A histidine near the end of a β-strand is the landmark of this site on an alpha/beta superfamily hydrolase from Amycolatopsis methanolica.

Target sequence: MRLTLDGTPIDYQERGDGPPLLLLPGGAGHADIFDGLAAHLADHYRVAAMSSRLVSARQNGDQHPRVYAEDALGLIDALFDEPPAVFGFSAGAITTLDLLARHPERVRLAVVHEPPVAWTKRRG

Starting minibinder, 93 residues: MPDDEITIRRLTADDPSPAGAEYAAILDVPGVSLPELKAVAIEVAEQPGVYLVNVRPVSPDGRVRMTIYAGDEDEAFAAIREARRLVARARRQ

A model of the two together, with the target as the first chain:
């Protein structure tokens, strides 16, 4: 499935019914990494798995996490009537943390998996 | 059965954490597949007062750390107790 956000195509996959849940991909940017997780959750959630603009729009160049967060907000506005739960993997974890920090009212709850080390400090 | 290690601690200014969170509850989980653990983490994040759940591997033997960020100590404790229950259920499958 595809939406256009300010002239940029964004691909996504959607399945299930229930409270909204948004899945944000890692650096490779493909939503299909979530096929198994989305299938598991579709019994209880309306799950949207987003592909990054790097994949959907075939863009080159550097992508700041804020750009991915704006894409996610645009998809949320287009698909959901309420703030979703958000799950982010790797680069998508950074996007999720940016959403939570800058737009906490737009995220009902957040789960992150393997955020890059810049966010987590290790002491042990 | 492997021991599920639990720690609850107050967050400080030096801890990276979401706004509003004052406590972290930490559970190290062996023997649960990663897809099932992700689903458990989402259910844990549904618990009252939970703002963020972070899941990451912590050893080569497949141990995964779940860190639950909550607004107060009671919420952190209730969430980690539920996390243990859900992990135990997932391991029976």

That histidine is the target's His113. Binder strand 3 pairs with the target backbone from Ala110 to Glu114, while binder helix 1 lies against target Leu37, Tyr45 and Phe87. All structures and binding effects here are a prediction model's estimates, presumably sensible but never measured. Each mutant is built on, and compared with, the best binder so far, called the working design.

## Mutant 1

Q: Glu46 in helix 1 hydrogen-bonds to target Tyr45, forms a salt bridge with Arg108 and touches Leu109. Leu52 in strand 3 nestles among target Leu97, Leu100, Ala110, Val112 and Trp119. What does Glu46→Tyr/Leu52→Tyr do?

A: Predicted affinity decreases sharply, and no reliable binding pose emerges. The lost charge pair, a ring crowding the leucine's niche, or both could be responsible.

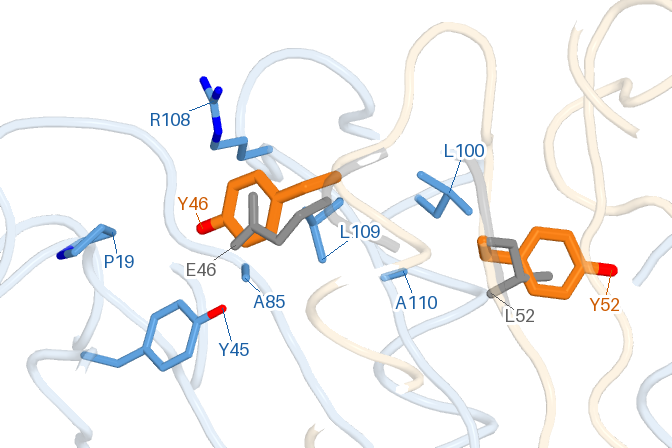
Glu46→Tyr/Leu52→Tyr near target Tyr45, Leu100 and Arg108, with old side chains gray, new ones orange and target residues blue. Each close-up shows one of several predicted models, with close polar atoms joined by dashes; only those that persist from model to model count as bonds in the text.

## Mutant 2

Q: Ile42 in helix 1 rests on target Leu41, Tyr45 and Phe87, while Ala90 in helix 2 makes no lasting contact. How does Ile42→Glu/Ala90→Arg fare?

A: It underperforms badly in silico and cannot be placed with confidence. Burying a carboxylate in a hydrophobic patch is the likelier cause.

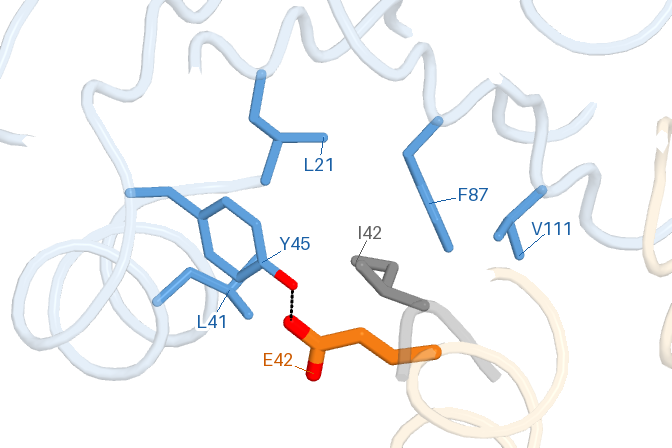
Ile42→Glu beside target Leu41, Tyr45 and Phe87.

## Mutant 3

Q: Ile42→Ala/Glu46→Arg alters both that hydrophobic contact and the partner of target Arg108. What follows?

A: The predicted loss is large, with no dependable pose. Alanine probably leaves a gap, and arginine may repel target Arg108, but their effects cannot be separated.

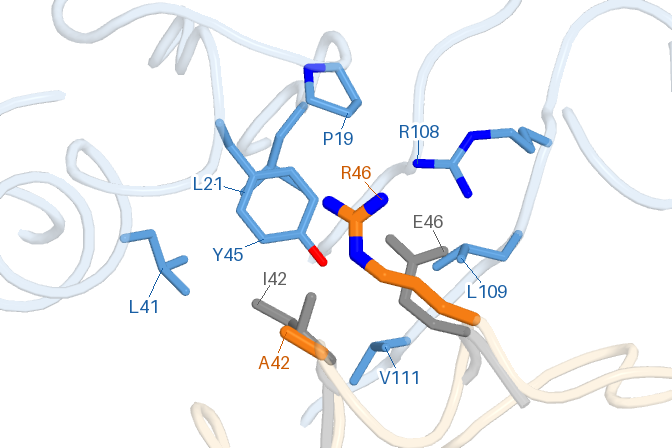
Ile42→Ala/Glu46→Arg, laid onto the working design's pose, near target Leu41, Tyr45 and Arg108.

## Mutant 4

Q: Loop residue Ser17 grazes target Trp119. Val55 in strand 3 makes backbone hydrogen bonds with target Val112 and Glu114 and leans on His113. What comes of Ser17→Val/Val55→Thr?

A: Predicted affinity is essentially unchanged, so neither change is kept. Val17 has no regular partner, while Thr55 preserves the strand pairing and adds hydrogen bonding to target His113. That bonding may only repay the cost of stripping water from the hydroxyl.

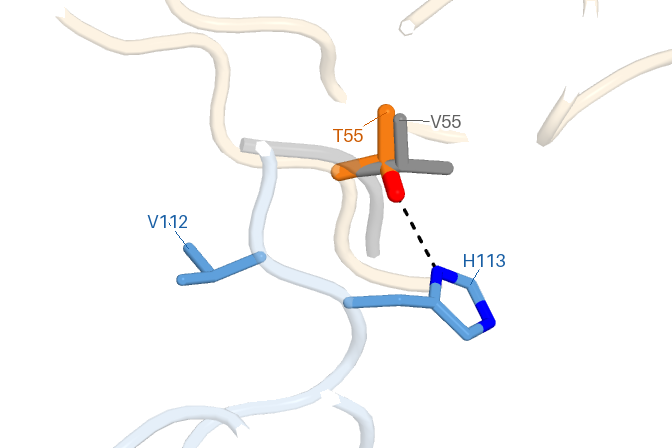
Val55→Thr next to target Val112 and His113.

## Mutant 5

Q: Lys38 in helix 1 stretches across target Leu37, Phe87 and His113, and binder Glu46 pairs with target Arg108. What is the effect of Lys38→Ile/Glu46→Arg?

A: The modelled interface deteriorates greatly. Ile38 loses target His113, and Arg46 sits near the like-charged target Arg108, suggesting repulsion. Binder Glu43 and Val55 gain hydrogen bonds, but Ile42, Leu52 and Asn54 all give up some packing.

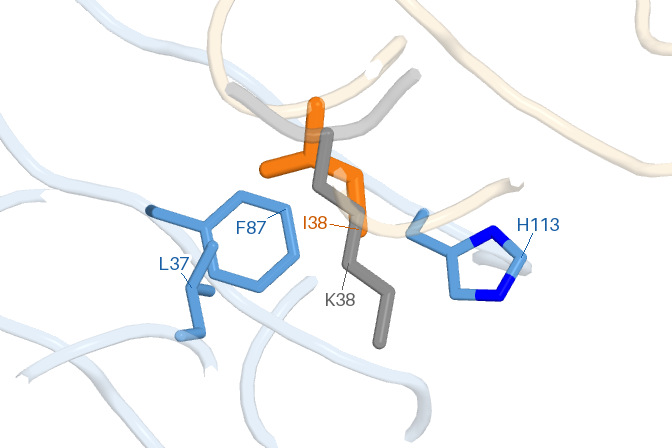
Lys38→Ile among target Leu37, Phe87 and His113.

## Mutant 6

Q: The binder's Ala45 in helix 1 sits against target Leu109, and its Tyr51 in strand 3 skims target Leu100 and Ala110. How does Ala45→Val/Tyr51→Val compare?

A: It is predicted to diminish binding severely. Val45 reaches target Leu109 and Val111, and Val51 brushes target Leu109 and Ala110. These contacts do not explain the loss, though a β-branched valine may fit the helix poorly.

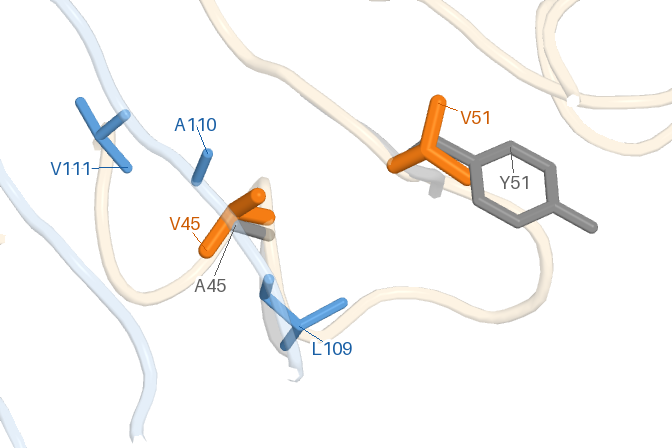
Ala45→Val/Tyr51→Val along target Leu109, Ala110 and Val111.

## Mutant 7

Q: In helix 1, Leu34 touches target His113, and Pro35 only just reaches target Leu37. What happens with Leu34→Glu/Pro35→Val?

A: Predicted affinity increases, and this becomes the working design. Val35 settles onto target Gly36, Leu37 and His40, while Glu34 has no stable contact. Binder Ile42 and Asn54 lose target Leu41 and Pro115, respectively. Valine's added packing plausibly outweighs these losses, although glutamate may also contribute.

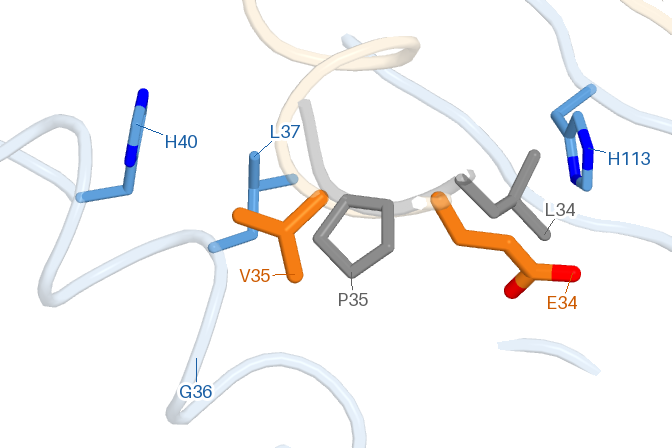
Leu34→Glu/Pro35→Val near target Gly36, Leu37, His40 and His113.

## Mutant 8

Q: Ser17 now lightly touches target Trp119 and Arg122, and Asn54 in strand 3 contacts target Val112. What does Ser17→Ala/Asn54→Gln bring?

A: It brings a predicted gain, and both changes carry forward. Gln54 spans target Val112 and Pro115, perhaps thanks to its extra methylene. Ala17 makes no lasting contact, but its neighbour Pro18 now meets target Leu100, so a loop adjustment could matter too. Binder Val35 slips off target Leu37.

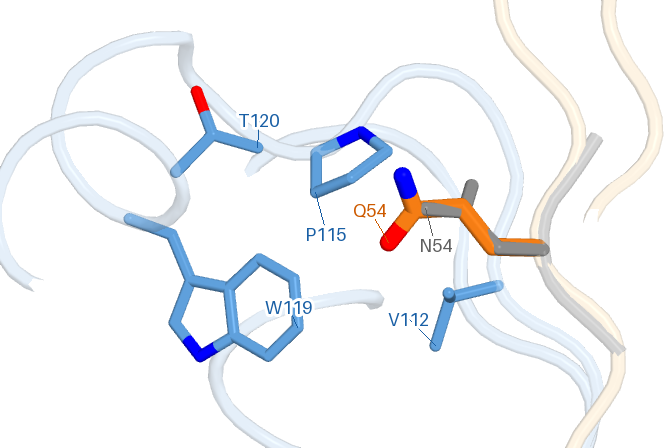
Asn54→Gln with target Val112, Pro115 and Trp119.

## Mutant 9

Q: Val58, in the loop after strand 3, has no consistent target contact. How does the model respond to Val58→Ile?

A: Predicted binding holds level, and Val58 stays. Binder Leu52 picks up target Trp119, but Ile58 finds no partner, so its extra carbon presumably has little to offer.

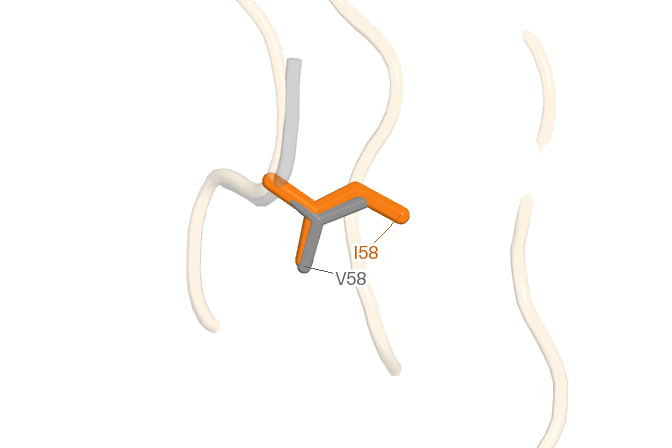
Val58→Ile, with no target residue near enough to draw.

## Mutant 10

Q: Loop residue Asp14 lacks a steady partner, whereas Leu52 contacts target Leu97, Leu100, Ala110 and Val112. What results from Asp14→Leu/Leu52→Ile?

A: This mutant underperforms in silico. Leu14 stays unengaged, and Ile52 retains only target Leu100. Binder Pro18 loses that same leucine, while binder Ala41 gains target Val111. Branching closer to the backbone probably keeps isoleucine from filling the niche.

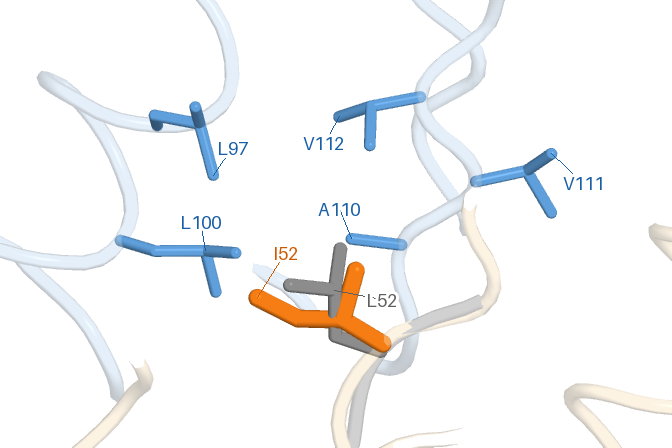
Leu52→Ile among target Leu97, Leu100, Ala110 and Val112.

## Mutant 11

Q: Pro57 in strand 3 lies against target Glu114, and binder Asp14 is off the interface. Where does Asp14→Val/Pro57→Phe lead?

A: The prediction is roughly a tie, and the working design stands. Phe57 contacts target His113 instead of Glu114, possibly an even trade, and Val14 merely grazes target Arg122.

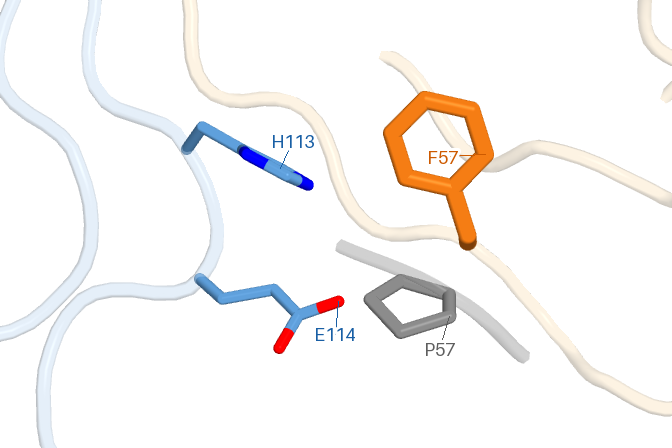
Pro57→Phe beside target His113 and Glu114.

## Mutant 12

Q: Binder Lys38 still lies over target Leu37, Phe87 and His113. What does Lys38→His do?

A: The modelled interface improves, and His38 joins the working design. It keeps target Leu37 and Phe87, adds Phe89 and hydrogen-bonds to His113. Binder Val35 also regains target Leu37, and binder Ile42 gains target Val111. A ring that is both aromatic and polar seems well matched to these phenylalanines and the histidine.

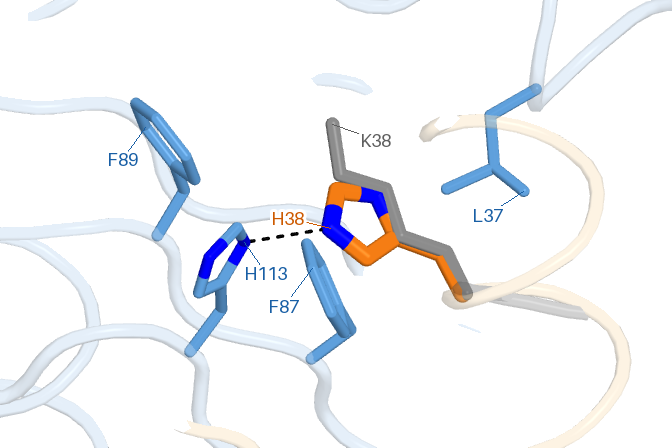
Lys38→His among target Leu37, Phe87, Phe89 and His113.

## Mutant 13

Q: Val53 in strand 3 pairs through its backbone with target Ala110 and Val112. How does Val53→Arg fare?

A: Predicted affinity decreases steeply, leaving no trustworthy pose. Although the hydrogen bonds belong to the backbone, a long, charged side chain probably cannot be accommodated where the strands meet.

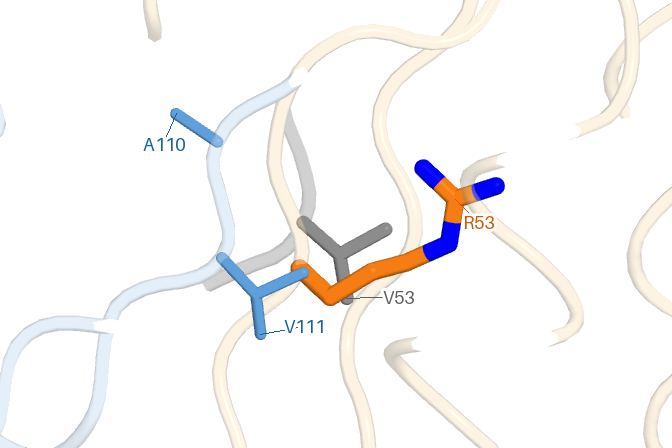
Val53→Arg next to target Ala110 and Val111.

## Mutant 14

Q: In helix 1, Ala41 skims target Val111, and Glu46 engages target Tyr45, Arg108 and Leu109. What is expected of Ala41→Lys/Glu46→Asp?

A: A large predicted loss results, and the binder's placement becomes uncertain. Lysine may force bulk and charge into a tight nonpolar space, while aspartate may be too short to reach glutamate's partners.

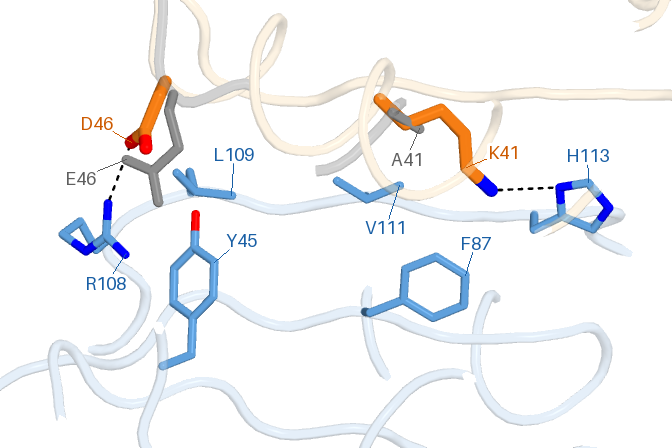
Ala41→Lys/Glu46→Asp near target Tyr45, Phe87, Arg108 and Val111.

## Mutant 15

Q: Loop residue Pro16 rests on target Trp119, and binder Ile42 now contacts target Leu21, Tyr45 and Val111. What follows Pro16→Tyr/Ile42→Gln?

A: The pair is predicted to diminish binding. Tyr16 touches target Leu97, Trp119 and Lys121 and hydrogen-bonds to the backbones of Leu97 and Lys121, while binder Ala39 gains target His40. Gln42, however, keeps only target Tyr45, and the lost hydrophobic packing likely outweighs the additions.

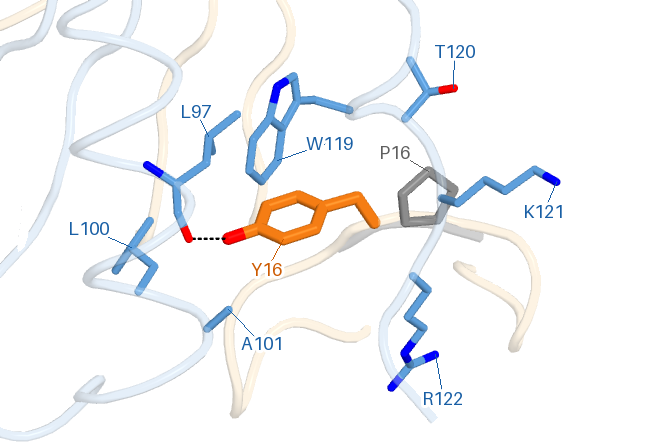
Pro16→Tyr with target Leu97, Trp119 and Lys121.

## Mutant 16

Q: Glu22 in strand 2 has no regular target contact, and Val35 covers target Gly36, Leu37 and His40. How does Glu22→Asp/Val35→Lys compare?

A: The modelled interface deteriorates. Lys35 touches the same residues and Asp22 remains unengaged, so the contacts offer no explanation. Lysine may suit this patch less well, or aspartate may weaken the binder's own strand.

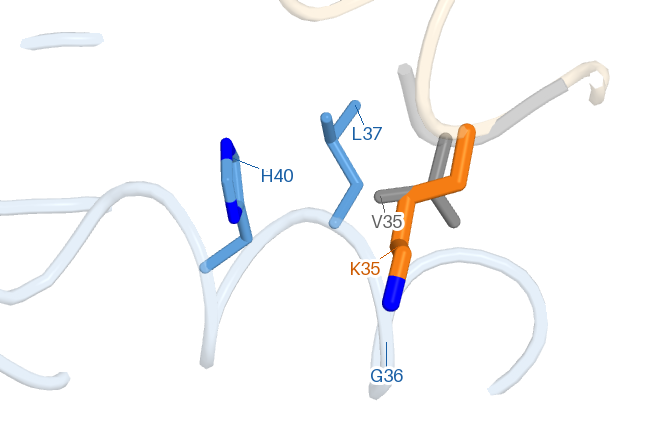
Val35→Lys beside target Gly36, Leu37 and His40.

## The resulting design

The best design is mutant 12, which carries Ser17→Ala/Leu34→Glu/Pro35→Val/Lys38→His/Asn54→Gln. It far outperforms the start in silico, and its interface is confidently predicted.

Final sequence: MPDDEITIRRLTADDPAPAGAEYAAILDVPGVSEVELHAVAIEVAEQPGVYLVQVRPVSPDGRVRMTIYAGDEDEAFAAIREARRLVARARRQ

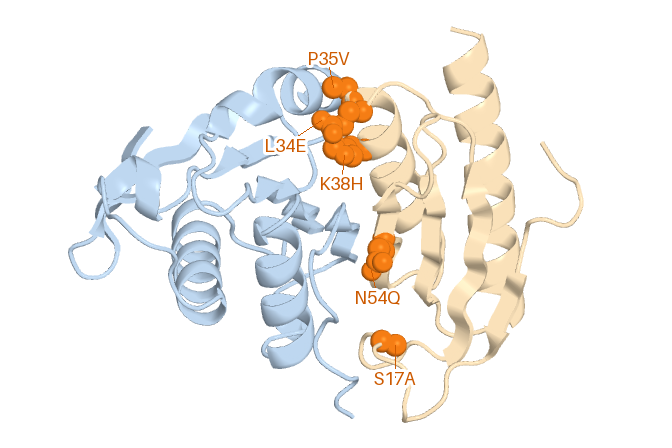
The whole final complex, with the target pale blue, the binder pale orange and side chains that differ from the start as orange spheres.

## What this target wants

The predictions favor a binder that pairs a strand with the target's own and lays a helix alongside. Binder Tyr51, Val53 and Val55 supply backbone hydrogen bonds to the target stretch from Ala110 to Glu114, with threonine apparently tolerated at position 55. On that binder strand, the preferred design has leucine at 52, filling the hydrophobic niche by target Leu97 and Leu100, and glutamine at 54, reaching target Pro115.

Along the binder helix, the model favors a compact nonpolar residue at 35, histidine at 38 facing target His113 and the phenylalanines, a hydrophobic isoleucine at 42, small residues at 41 and 45, and glutamate at 46 for target Tyr45 and Arg108. Only the His38 preference was isolated, and the others are inferred from paired changes.

The predictions argue against arginine at binder position 53 and, less directly, against shrinking Ile42 or making it polar, replacing Glu46, reshaping Leu52 or enlarging Ala41 and Ala45. Changes at binder positions 57 and 58 offer little, and added loop contacts are not expected to make up for weaker packing at the centre.